# Fitting a nanobody to a patchwork of rings and charges

How does a binder cover a surface where oily side chains lie among hydroxyls and charges? Burying hydrocarbon is generally favorable, but a polar group stripped of water needs a new partner. Our target, a secreted protein from Lysobacter (possibly one domain of it), poses this problem to a nanobody. Every structure and outcome here comes from a computer model, with no laboratory measurement.

Target sequence: MRTALLSIATFAAIACAHASEPVAAAVSLDPRFAPIAFLVGSCWRAEFPGGKQADVQCFESLYGGKLVGNWHVVEGSDPVYEGQSIFSWDDANKRVRYHYFTSTGAVSEGYFVQTADGATIPERHVSPDGSVIELESSYLADGKDGYRVVTREKTKDGWVERRNMHYVRTAWRKR

Starting nanobody: DVQLQASGGGSVQAGGSLRLSCVASQNISDFYQIGWYRQVPGSQRERVALIFEFDTFYAGSVEGRFTISRDNAKNSIYLQMNNLKPEDSAVYYCRALGEGEYWGQGTQVTVSS

Backbone model:
């Protein structure tokens, strides 16, 4: 089983609660990261069904805005599930791409295709045993303080929805 | 109300194989975590293998020998157990997390040497 669904297809949005404010002066960001700029400088939280676990995603500008870093942890998970990503500009294809690394040793890569309401995010996930799955997420903004990510897995019978998560901005978390 | 029914246990000689099945009463894609645990009398239930979304975890003692898988069309998760050892003898329980936490009734695996 692959982890990309829990982490990288999930981008953070704003809590109804008092999320930490972005540090405006510290957020120097290459304009080509516009598709994800809303996320940078904040942490975001989405509950899994039943409320026993929640995913917390945090995004920051790196190297004066030439890259974006992300890390996340699934609160309540055992073993603890976490990961991190680096976002970069793919000039050959004119799109934001990312590489995502999990606490299980899995590696994903994906990219953003802008749509009218957000983005479509194709992703290739490789487990430590070498098995590969193809994922595709829909990212949809939900006001200034939230977003939703719906992720599907490509199977022999077509695309199957696996996750539907609603993120809200939450307090900044140190690594 | 979710029901999980585990089956496939039995007795086998060391080095043998068994395949456990767990059938759910609802679509298993509604669960964000599913897996297998085992328990020897007098011990705490221990994690054997999990599917957490799309990723898998294995206990170190079973890695390389056991494989967890799922078949959404049959609402089933499986544990293929190869190269079984006497220390694998236990009651095996499937577990699912979704709106609640659900456990199967268990299936006995006995490995004799």
């Amino acid at each position: 089983m692959r982890t990309a669904l829990l982490s990288i297809a999930t981008f953070a949005a704003i809590a109804c609660a008092h999320a930490s404010e972005p540090v405006a002066a510290a957020v120097s960001l290459d304009p080509r990261f516009a598709p994800i700029a809303f996320l940078v400088g904040s942490c975001w939280r989405a509950e899994f069904p039943g409320g026993k676990q929640a995913d917390v995603q945090c995004f920051e500008s790196l190297y004066g805005g030439k890259l974006v870093g992300n890390w996340h942890v699934v609160e309540g998970s055992d073993p603890v599930y976490e990961g991190q990503s680096i976002f970069s500009w793919d000039d050959a294809n004119k799109r934001v791409r990312y590489h995502y690394f999990t606490s299980t040793g899995a590696v994903s890569e994906g990219y953003f295709v802008q749509t009218a309401d957000g983005a479509t995010i194709p992703e290739r996930h490789v487990s430590p045993d070498g098995s590969v799955i193809e994922l595709e997420s829909s990212y949809l903004a939900d006001g200034k303080d939230g977003y939703r990510v719906v992720t599907r897995e490509k199977t022999k019978d077509g695309w199957v929805e696996r996750r539907n998560m609603h993120y809200v901005r939450t307090a900044w978390r140190k690594r | 109300d979710v029901q999980l029914q585990a089956s496939g246990g039995g007795s086998v000689q060391a080095g043998g194989s068994l395949r456990l099945s767990c059938v759910a009463s609802q679509n298993i894609s509604d669960f964000y975590q599913i897996g297998w645990y085992r328990q020897v009398p007098g011990s705490q239930r221990e994690r054997v293998a999990l599917i957490f979304e799309f990723d898998t975890f294995y206990a170190g003692s079973v890695e390389g020998r056991f494989t967890i898988s799922r078949d959404n069309a049959k609402n089933s998760i499986y544990l293929q157990m190869n190269n079984l050892k006497p220390e694998d003898s236990a009651v095996y329980y499937c577990r699912a997390l979704g709106e609640g936490e659900y456990w199967g009734q268990g299936t006995q695996v006995t490995v004799s040497s």

Residues are numbered sequentially along each chain, not by an antibody scheme. Each candidate modifies the best design so far, in the binding loops CDR1, CDR2 or CDR3.

## Candidate 1: Glu53Ser

Problem: The binder's Glu53, in CDR2, forms a salt bridge with target Arg163. What happens with a small, neutral serine?

Solution: Predicted affinity is about the same, so we keep the starting design. Serine hydrogen-bonds to Arg163, which suggests that the charge pair offers little beyond a neutral polar contact.

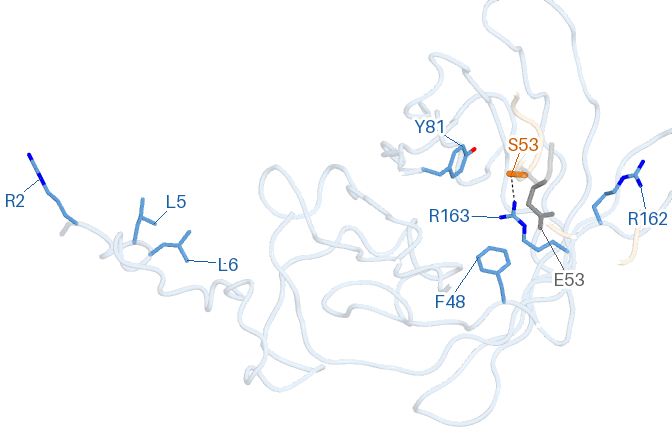
Glu53Ser near target Arg162 and Arg163, with the old side chain gray, the new one orange and target residues blue. These views use one predicted model apiece and draw its polar contacts as dashes; a bond that most other predictions lack is treated as absent in the text.

## Candidate 2: Glu53Leu

Problem: What if the same glutamate trades its salt bridge to target Arg163 for leucine's hydrocarbon?

Solution: The change is predicted to strengthen binding and is carried forward. Leu53 rests against target Phe48, while its backbone hydrogen-bonds to target Arg162. Nonpolar packing seems worth more here than charge pairing.

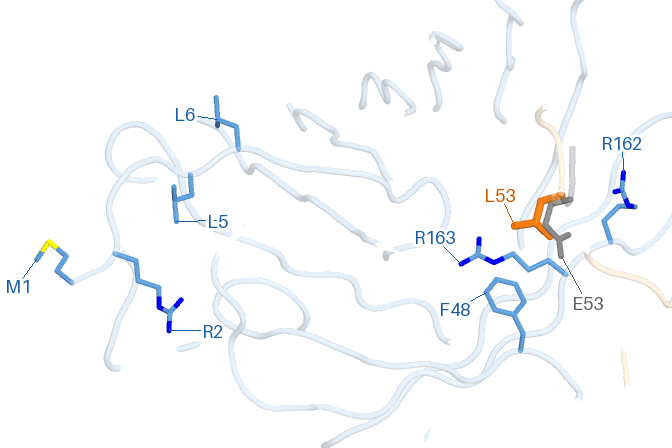
Glu53Leu beside target Phe48, Arg162 and Arg163.

## Candidate 3: Leu50Arg/Phe54Arg/Glu101Tyr

Problem: In CDR2, Leu50 grazes target Asp78 and Pro79, and Phe54 lies against target Leu135, Thr151 and Arg162. CDR3's Glu101 brushes target Lys52. How do two arginines and a tyrosine fare?

Solution: This candidate is far less likely to bind, by the model, which cannot place it reliably. Replacing a ring with a positive charge near Arg162 may be costly, but the three changes cannot be separated.

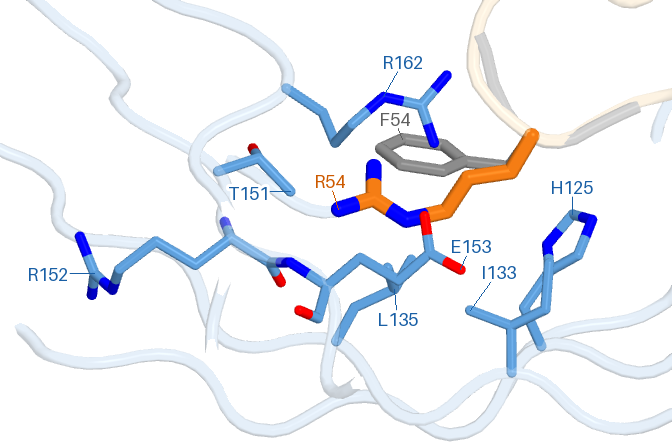
Phe54Arg, overlaid on the earlier design's pose, near target Leu135, Thr151 and Arg162.

## Candidate 4: Leu50Lys/Leu53Gln

Problem: Binder Leu50 skims target Asp78 and Pro79, while Leu53 covers target Phe48. What if both become polar?

Solution: Predicted affinity is much lower. Lys50 hydrogen-bonds to the backbone of Asp78, and the new glutamine leaves Phe48 for target Leu6 and Arg163. Binder Phe54 exchanges target Thr151 for Ile133. Lost nonpolar packing is a plausible cause, though neither change is isolated.

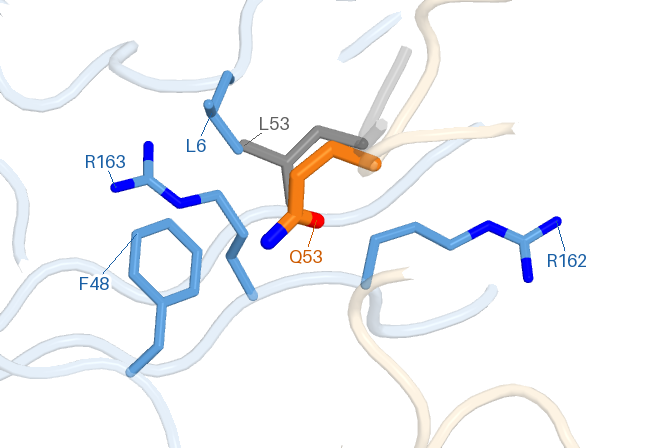
Leu53Gln among target Leu6, Phe48 and Arg163.

## Candidate 5: Tyr32His/Leu53Gln

Problem: CDR1's Tyr32 contacts target Phe48, Pro49 and Gln53, and binder Leu53 shares Phe48. What do histidine and glutamine do in their places?

Solution: The pair is disfavored by the calculation. His32 keeps Phe48 and hydrogen-bonds to target Gln53, but loses Pro49. The binder's glutamine meets target Arg163, giving up Phe48 and the backbone bond to target Arg162. Either set of losses could matter.

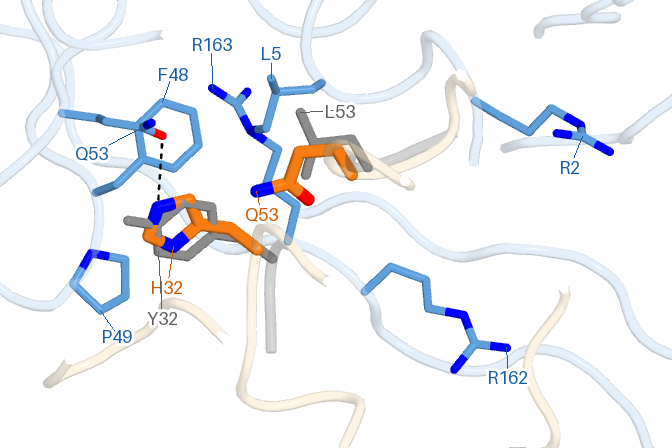
Tyr32His/Leu53Gln with target Phe48, Pro49, Gln53 and Arg163.

## Candidate 6: Tyr32Ser

Problem: Suppose binder Tyr32, lying against target Phe48, Pro49 and Gln53, shrinks to serine. What follows?

Solution: The change is predicted to destabilize the complex greatly. Ser32 retains only Phe48, and the nanobody shifts. Despite new contacts around target Pro79, binder Phe52 loses target Phe48 and Val74, and framework Arg47 loses its salt bridge to target Asp78. A ring at position 32 probably helps seat the binder.

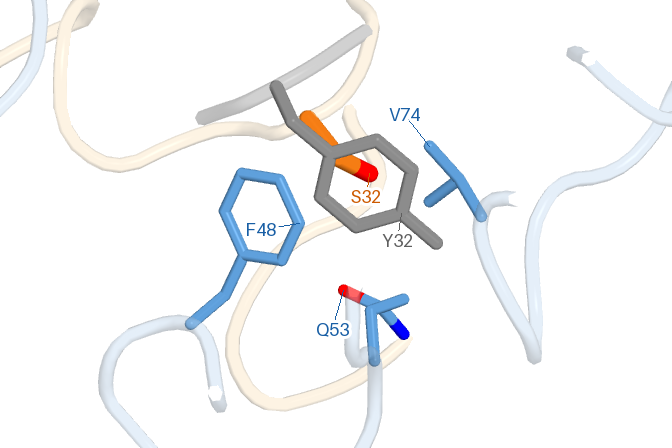
Tyr32Ser near target Phe48, Gln53 and Val74, with the old binder overlaid on the new pose.

## Candidate 7: Asp55Thr

Problem: CDR2's Asp55 hydrogen-bonds to target Tyr81, Thr102, Thr104 and His125. How does threonine compare?

Solution: It is predicted to weaken binding sharply. Thr55 still touches Tyr81 and Thr104, but the hydrogen bonds vanish. A lone hydroxyl apparently cannot replace a carboxylate that accepts bonds from several directions.

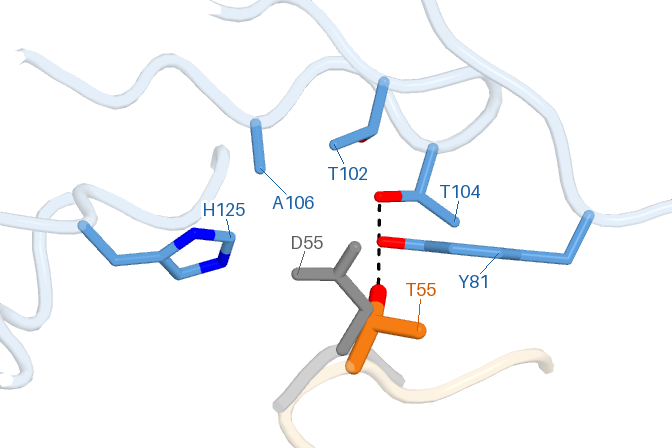
Asp55Thr among target Tyr81, Thr102, Thr104 and His125.

## Candidate 8: Phe52Leu

Problem: CDR2's Phe52 nestles among target Phe48, Val74 and Tyr81. What does a smaller hydrophobic side chain do?

Solution: The calculation strongly disfavors it. Leu52 reaches only Tyr81, the binder moves, and its Phe57 loses target Tyr81 and Thr104. The broad ring likely spans a space that leucine cannot fill.

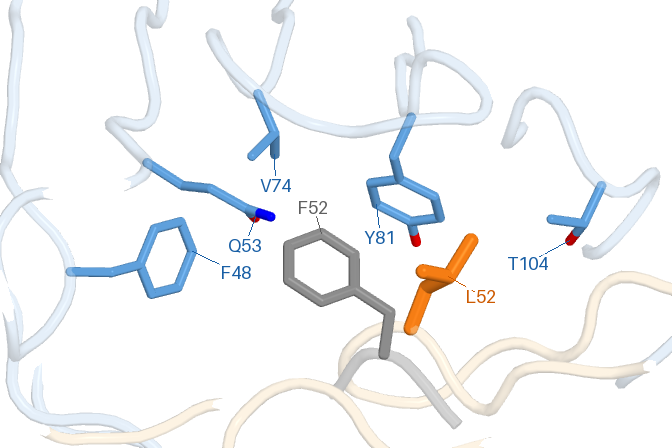
Phe52Leu beside target Phe48, Val74 and Tyr81.

## Candidate 9: Phe54Pro

Problem: Binder Phe54 leans on target Leu135, Thr151 and Arg162. What if proline takes over?

Solution: Predicted affinity is far lower, and no dependable arrangement emerges. Proline removes the aromatic surface and restricts the backbone, and either could be responsible.

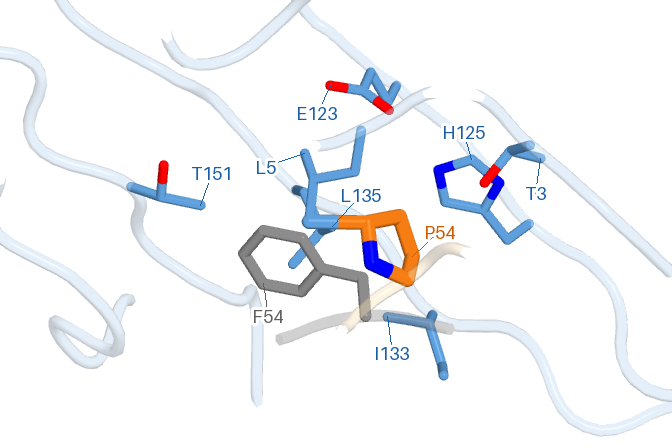
Phe54Pro with target Ile133, Leu135 and Thr151.

## Candidate 10: Asp30Arg/Leu53Glu

Problem: CDR1's Asp30 has no lasting target contact, while binder Leu53 touches target Phe48. What comes of reversing the first residue's charge and restoring glutamate at the second?

Solution: The candidate is less likely to bind, by the model. Arg30 finds no steady partner. Glu53 regains its salt bridge to target Arg163 and touches target Phe48 and Tyr81, but lacks the backbone bond to target Arg162. Holding a charge against those rings may be costly, although Arg30 could contribute too.

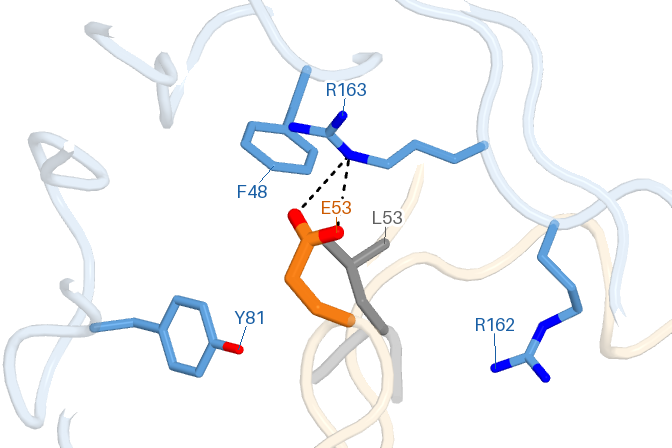
Leu53Glu near target Phe48, Tyr81 and Arg163.

## Candidate 11: Asp30Asn/Thr56Lys/Leu97Glu

Problem: Binder Asp30 lacks a steady partner, CDR2's Thr56 grazes target Thr104, and CDR3's Leu97 brushes target Lys52 and Gln53. What does rearranging charge at these margins do?

Solution: It is predicted to stabilize the complex, and this becomes the best design so far. Lys56 forms a salt bridge with target Asp129, and Glu97 another with Lys52, while Asn30 remains unengaged. Complementary charges plausibly help, but no single change can claim the credit.

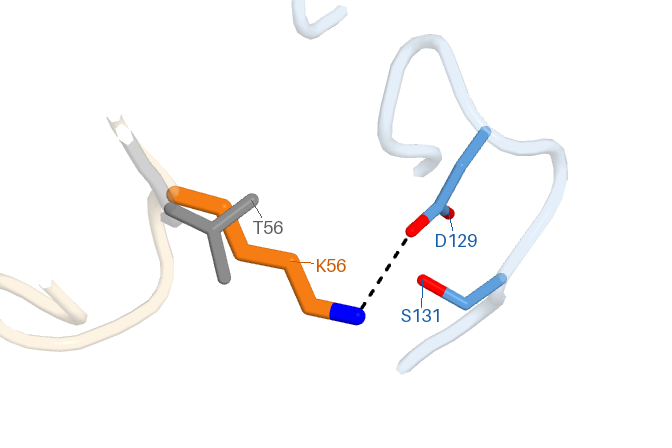
Thr56Lys beside target Asp129 and Ser131.

## Candidate 12: Leu50Lys

Problem: Binder Leu50 now only skims target Pro79. What does lysine do on its own?

Solution: Predicted affinity is essentially unchanged, so leucine stays. Lys50 hydrogen-bonds to the backbone of target Asp78, and binder Tyr32 gains a bond to target Gln53. These may merely repay the cost of displacing water. The result casts suspicion on Leu53Gln in candidate 4.

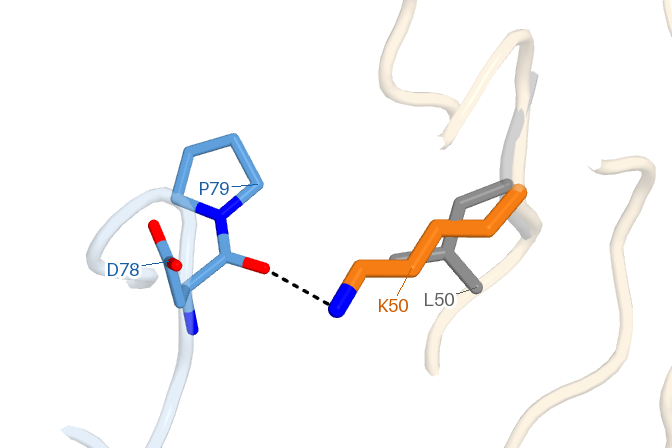
Leu50Lys near target Asp78 and Pro79.

## Candidate 13: Phe52Gly/Asp55Tyr/Gly98Phe

Problem: Binder Phe52 contacts target Phe48, Gln53, Val74 and Tyr81. Binder Asp55 hydrogen-bonds to target Thr102, Thr104 and His125, and CDR3's Gly98 grazes target Pro49 and Gly50. What if one ring goes and two arrive?

Solution: Binding is predicted to weaken greatly, and the model finds no trustworthy placement. Disturbing positions 52 and 55, each sensitive alone, probably explains this. The effect of Phe98 remains unknown.

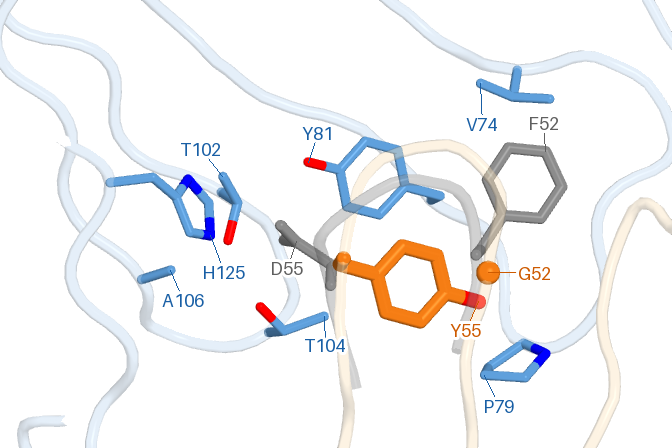
Asp55Tyr and Phe52Gly with target Val74, Tyr81, Thr104 and His125.

## Candidate 14: Tyr32His/Leu50Lys

Problem: Binder Tyr32 rests on target Phe48, Pro49 and Gln53, and Leu50 lightly touches target Pro79. How do histidine and lysine behave together?

Solution: The pair is favored by the calculation and carried forward. His32 keeps Phe48 and Pro49 and hydrogen-bonds to target Gln53, while Lys50 bonds to the backbone of target Asp78. Binder Ser29 gains target Val160, Glu161 and Arg162, though binder Asp71 loses a salt bridge to target Lys156.

Since Leu50Lys alone is neutral, histidine's compact polar ring likely makes the difference, perhaps with lysine's help. That also points toward the glutamine in candidate 5.

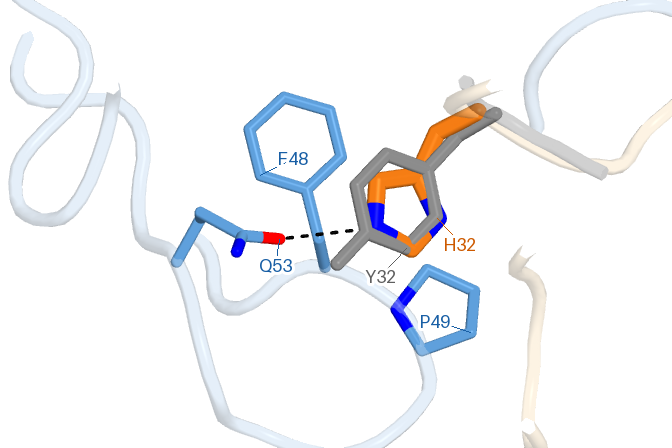
Tyr32His beside target Phe48, Pro49 and Gln53.

## Candidate 15: Leu53Arg

Problem: Binder Leu53 now lies against target Phe48, Tyr81 and Arg163. What happens with arginine?

Solution: Predicted affinity is much lower. Arg53 retains Phe48 but loses Tyr81 and brings its positive charge close to Arg163. Binder Ser29 and Asn30 also lose contacts with target Arg162. Repulsion is the likely cause.

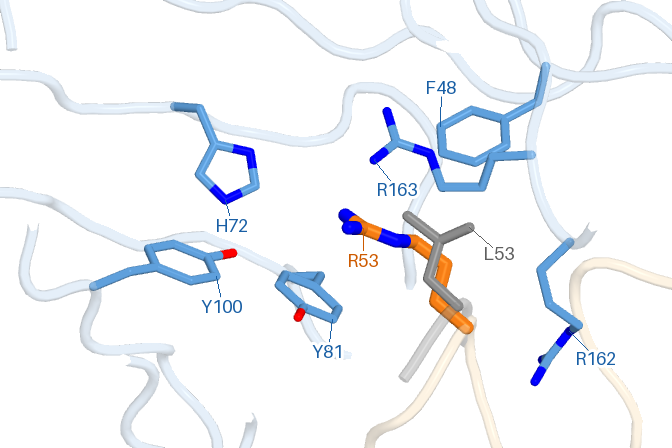
Leu53Arg among target Phe48, Tyr81, Arg162 and Arg163.

## Candidate 16: Asn30Gly/Phe54Leu/Lys56Asn

Problem: Binder Asn30 touches target Arg162, Phe54 spans target His125, Ile133, Leu135, Thr151 and Arg162, and Lys56 engages target Asp129 and Ser131. What if all three shrink?

Solution: The candidate is far less likely to bind, by the model. Gly30 makes only glancing contact, Leu54 keeps just Ile133 and Leu135, and Asn56 has no steady partner. Lost packing and charge pairing may both contribute.

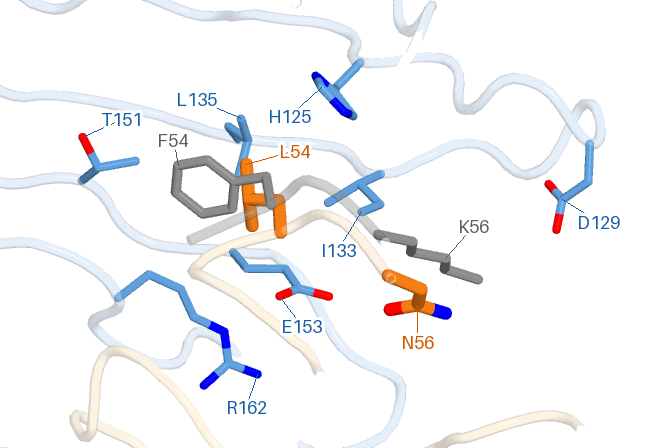
Phe54Leu/Lys56Asn with target His125, Asp129, Ile133 and Leu135.

## What does this target want?

The best design overall is candidate 14, with much higher predicted affinity than the start. It carries Asp30Asn/Tyr32His/Leu50Lys/Glu53Leu/Thr56Lys/Leu97Glu.

Final sequence: DVQLQASGGGSVQAGGSLRLSCVASQNISNFHQIGWYRQVPGSQRERVAKIFLFDKFYAGSVEGRFTISRDNAKNSIYLQMNNLKPEDSAVYYCRAEGEGEYWGQGTQVTVSS

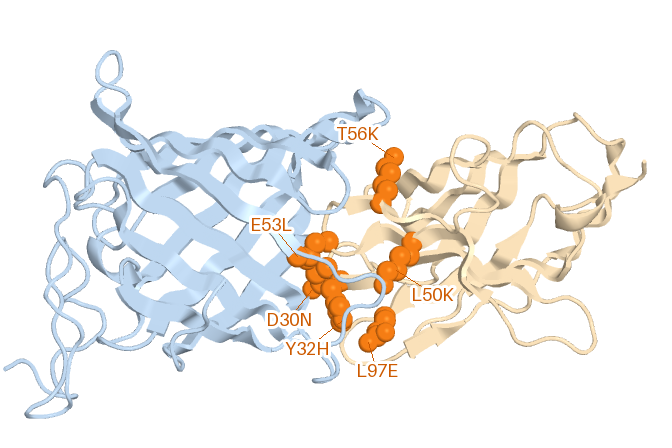
The final complex, with the target pale blue, the binder pale orange and side chains that differ from the start as orange spheres.

The predictions favor an interface built around CDR2. Binder Phe52 spans target Phe48, Val74 and Tyr81, with nonpolar Leu53 alongside. Binder Phe54 covers the patch around target Leu135, and Asp55 offers a carboxylate to the target's clustered hydroxyls and His125.

Around this core, they favor a ring at binder position 32, best as histidine accompanied by Lys50. Binder Lys56 and Glu97, which introduce charges complementary to target Asp129 and Lys52, are supported only as a group with Asn30.

The calculations argue against shrinking the side chain at 32 to serine, giving up the rings at 52 or 54, replacing Asp55, or putting arginine, and probably glutamine, at 53 beside target Arg163.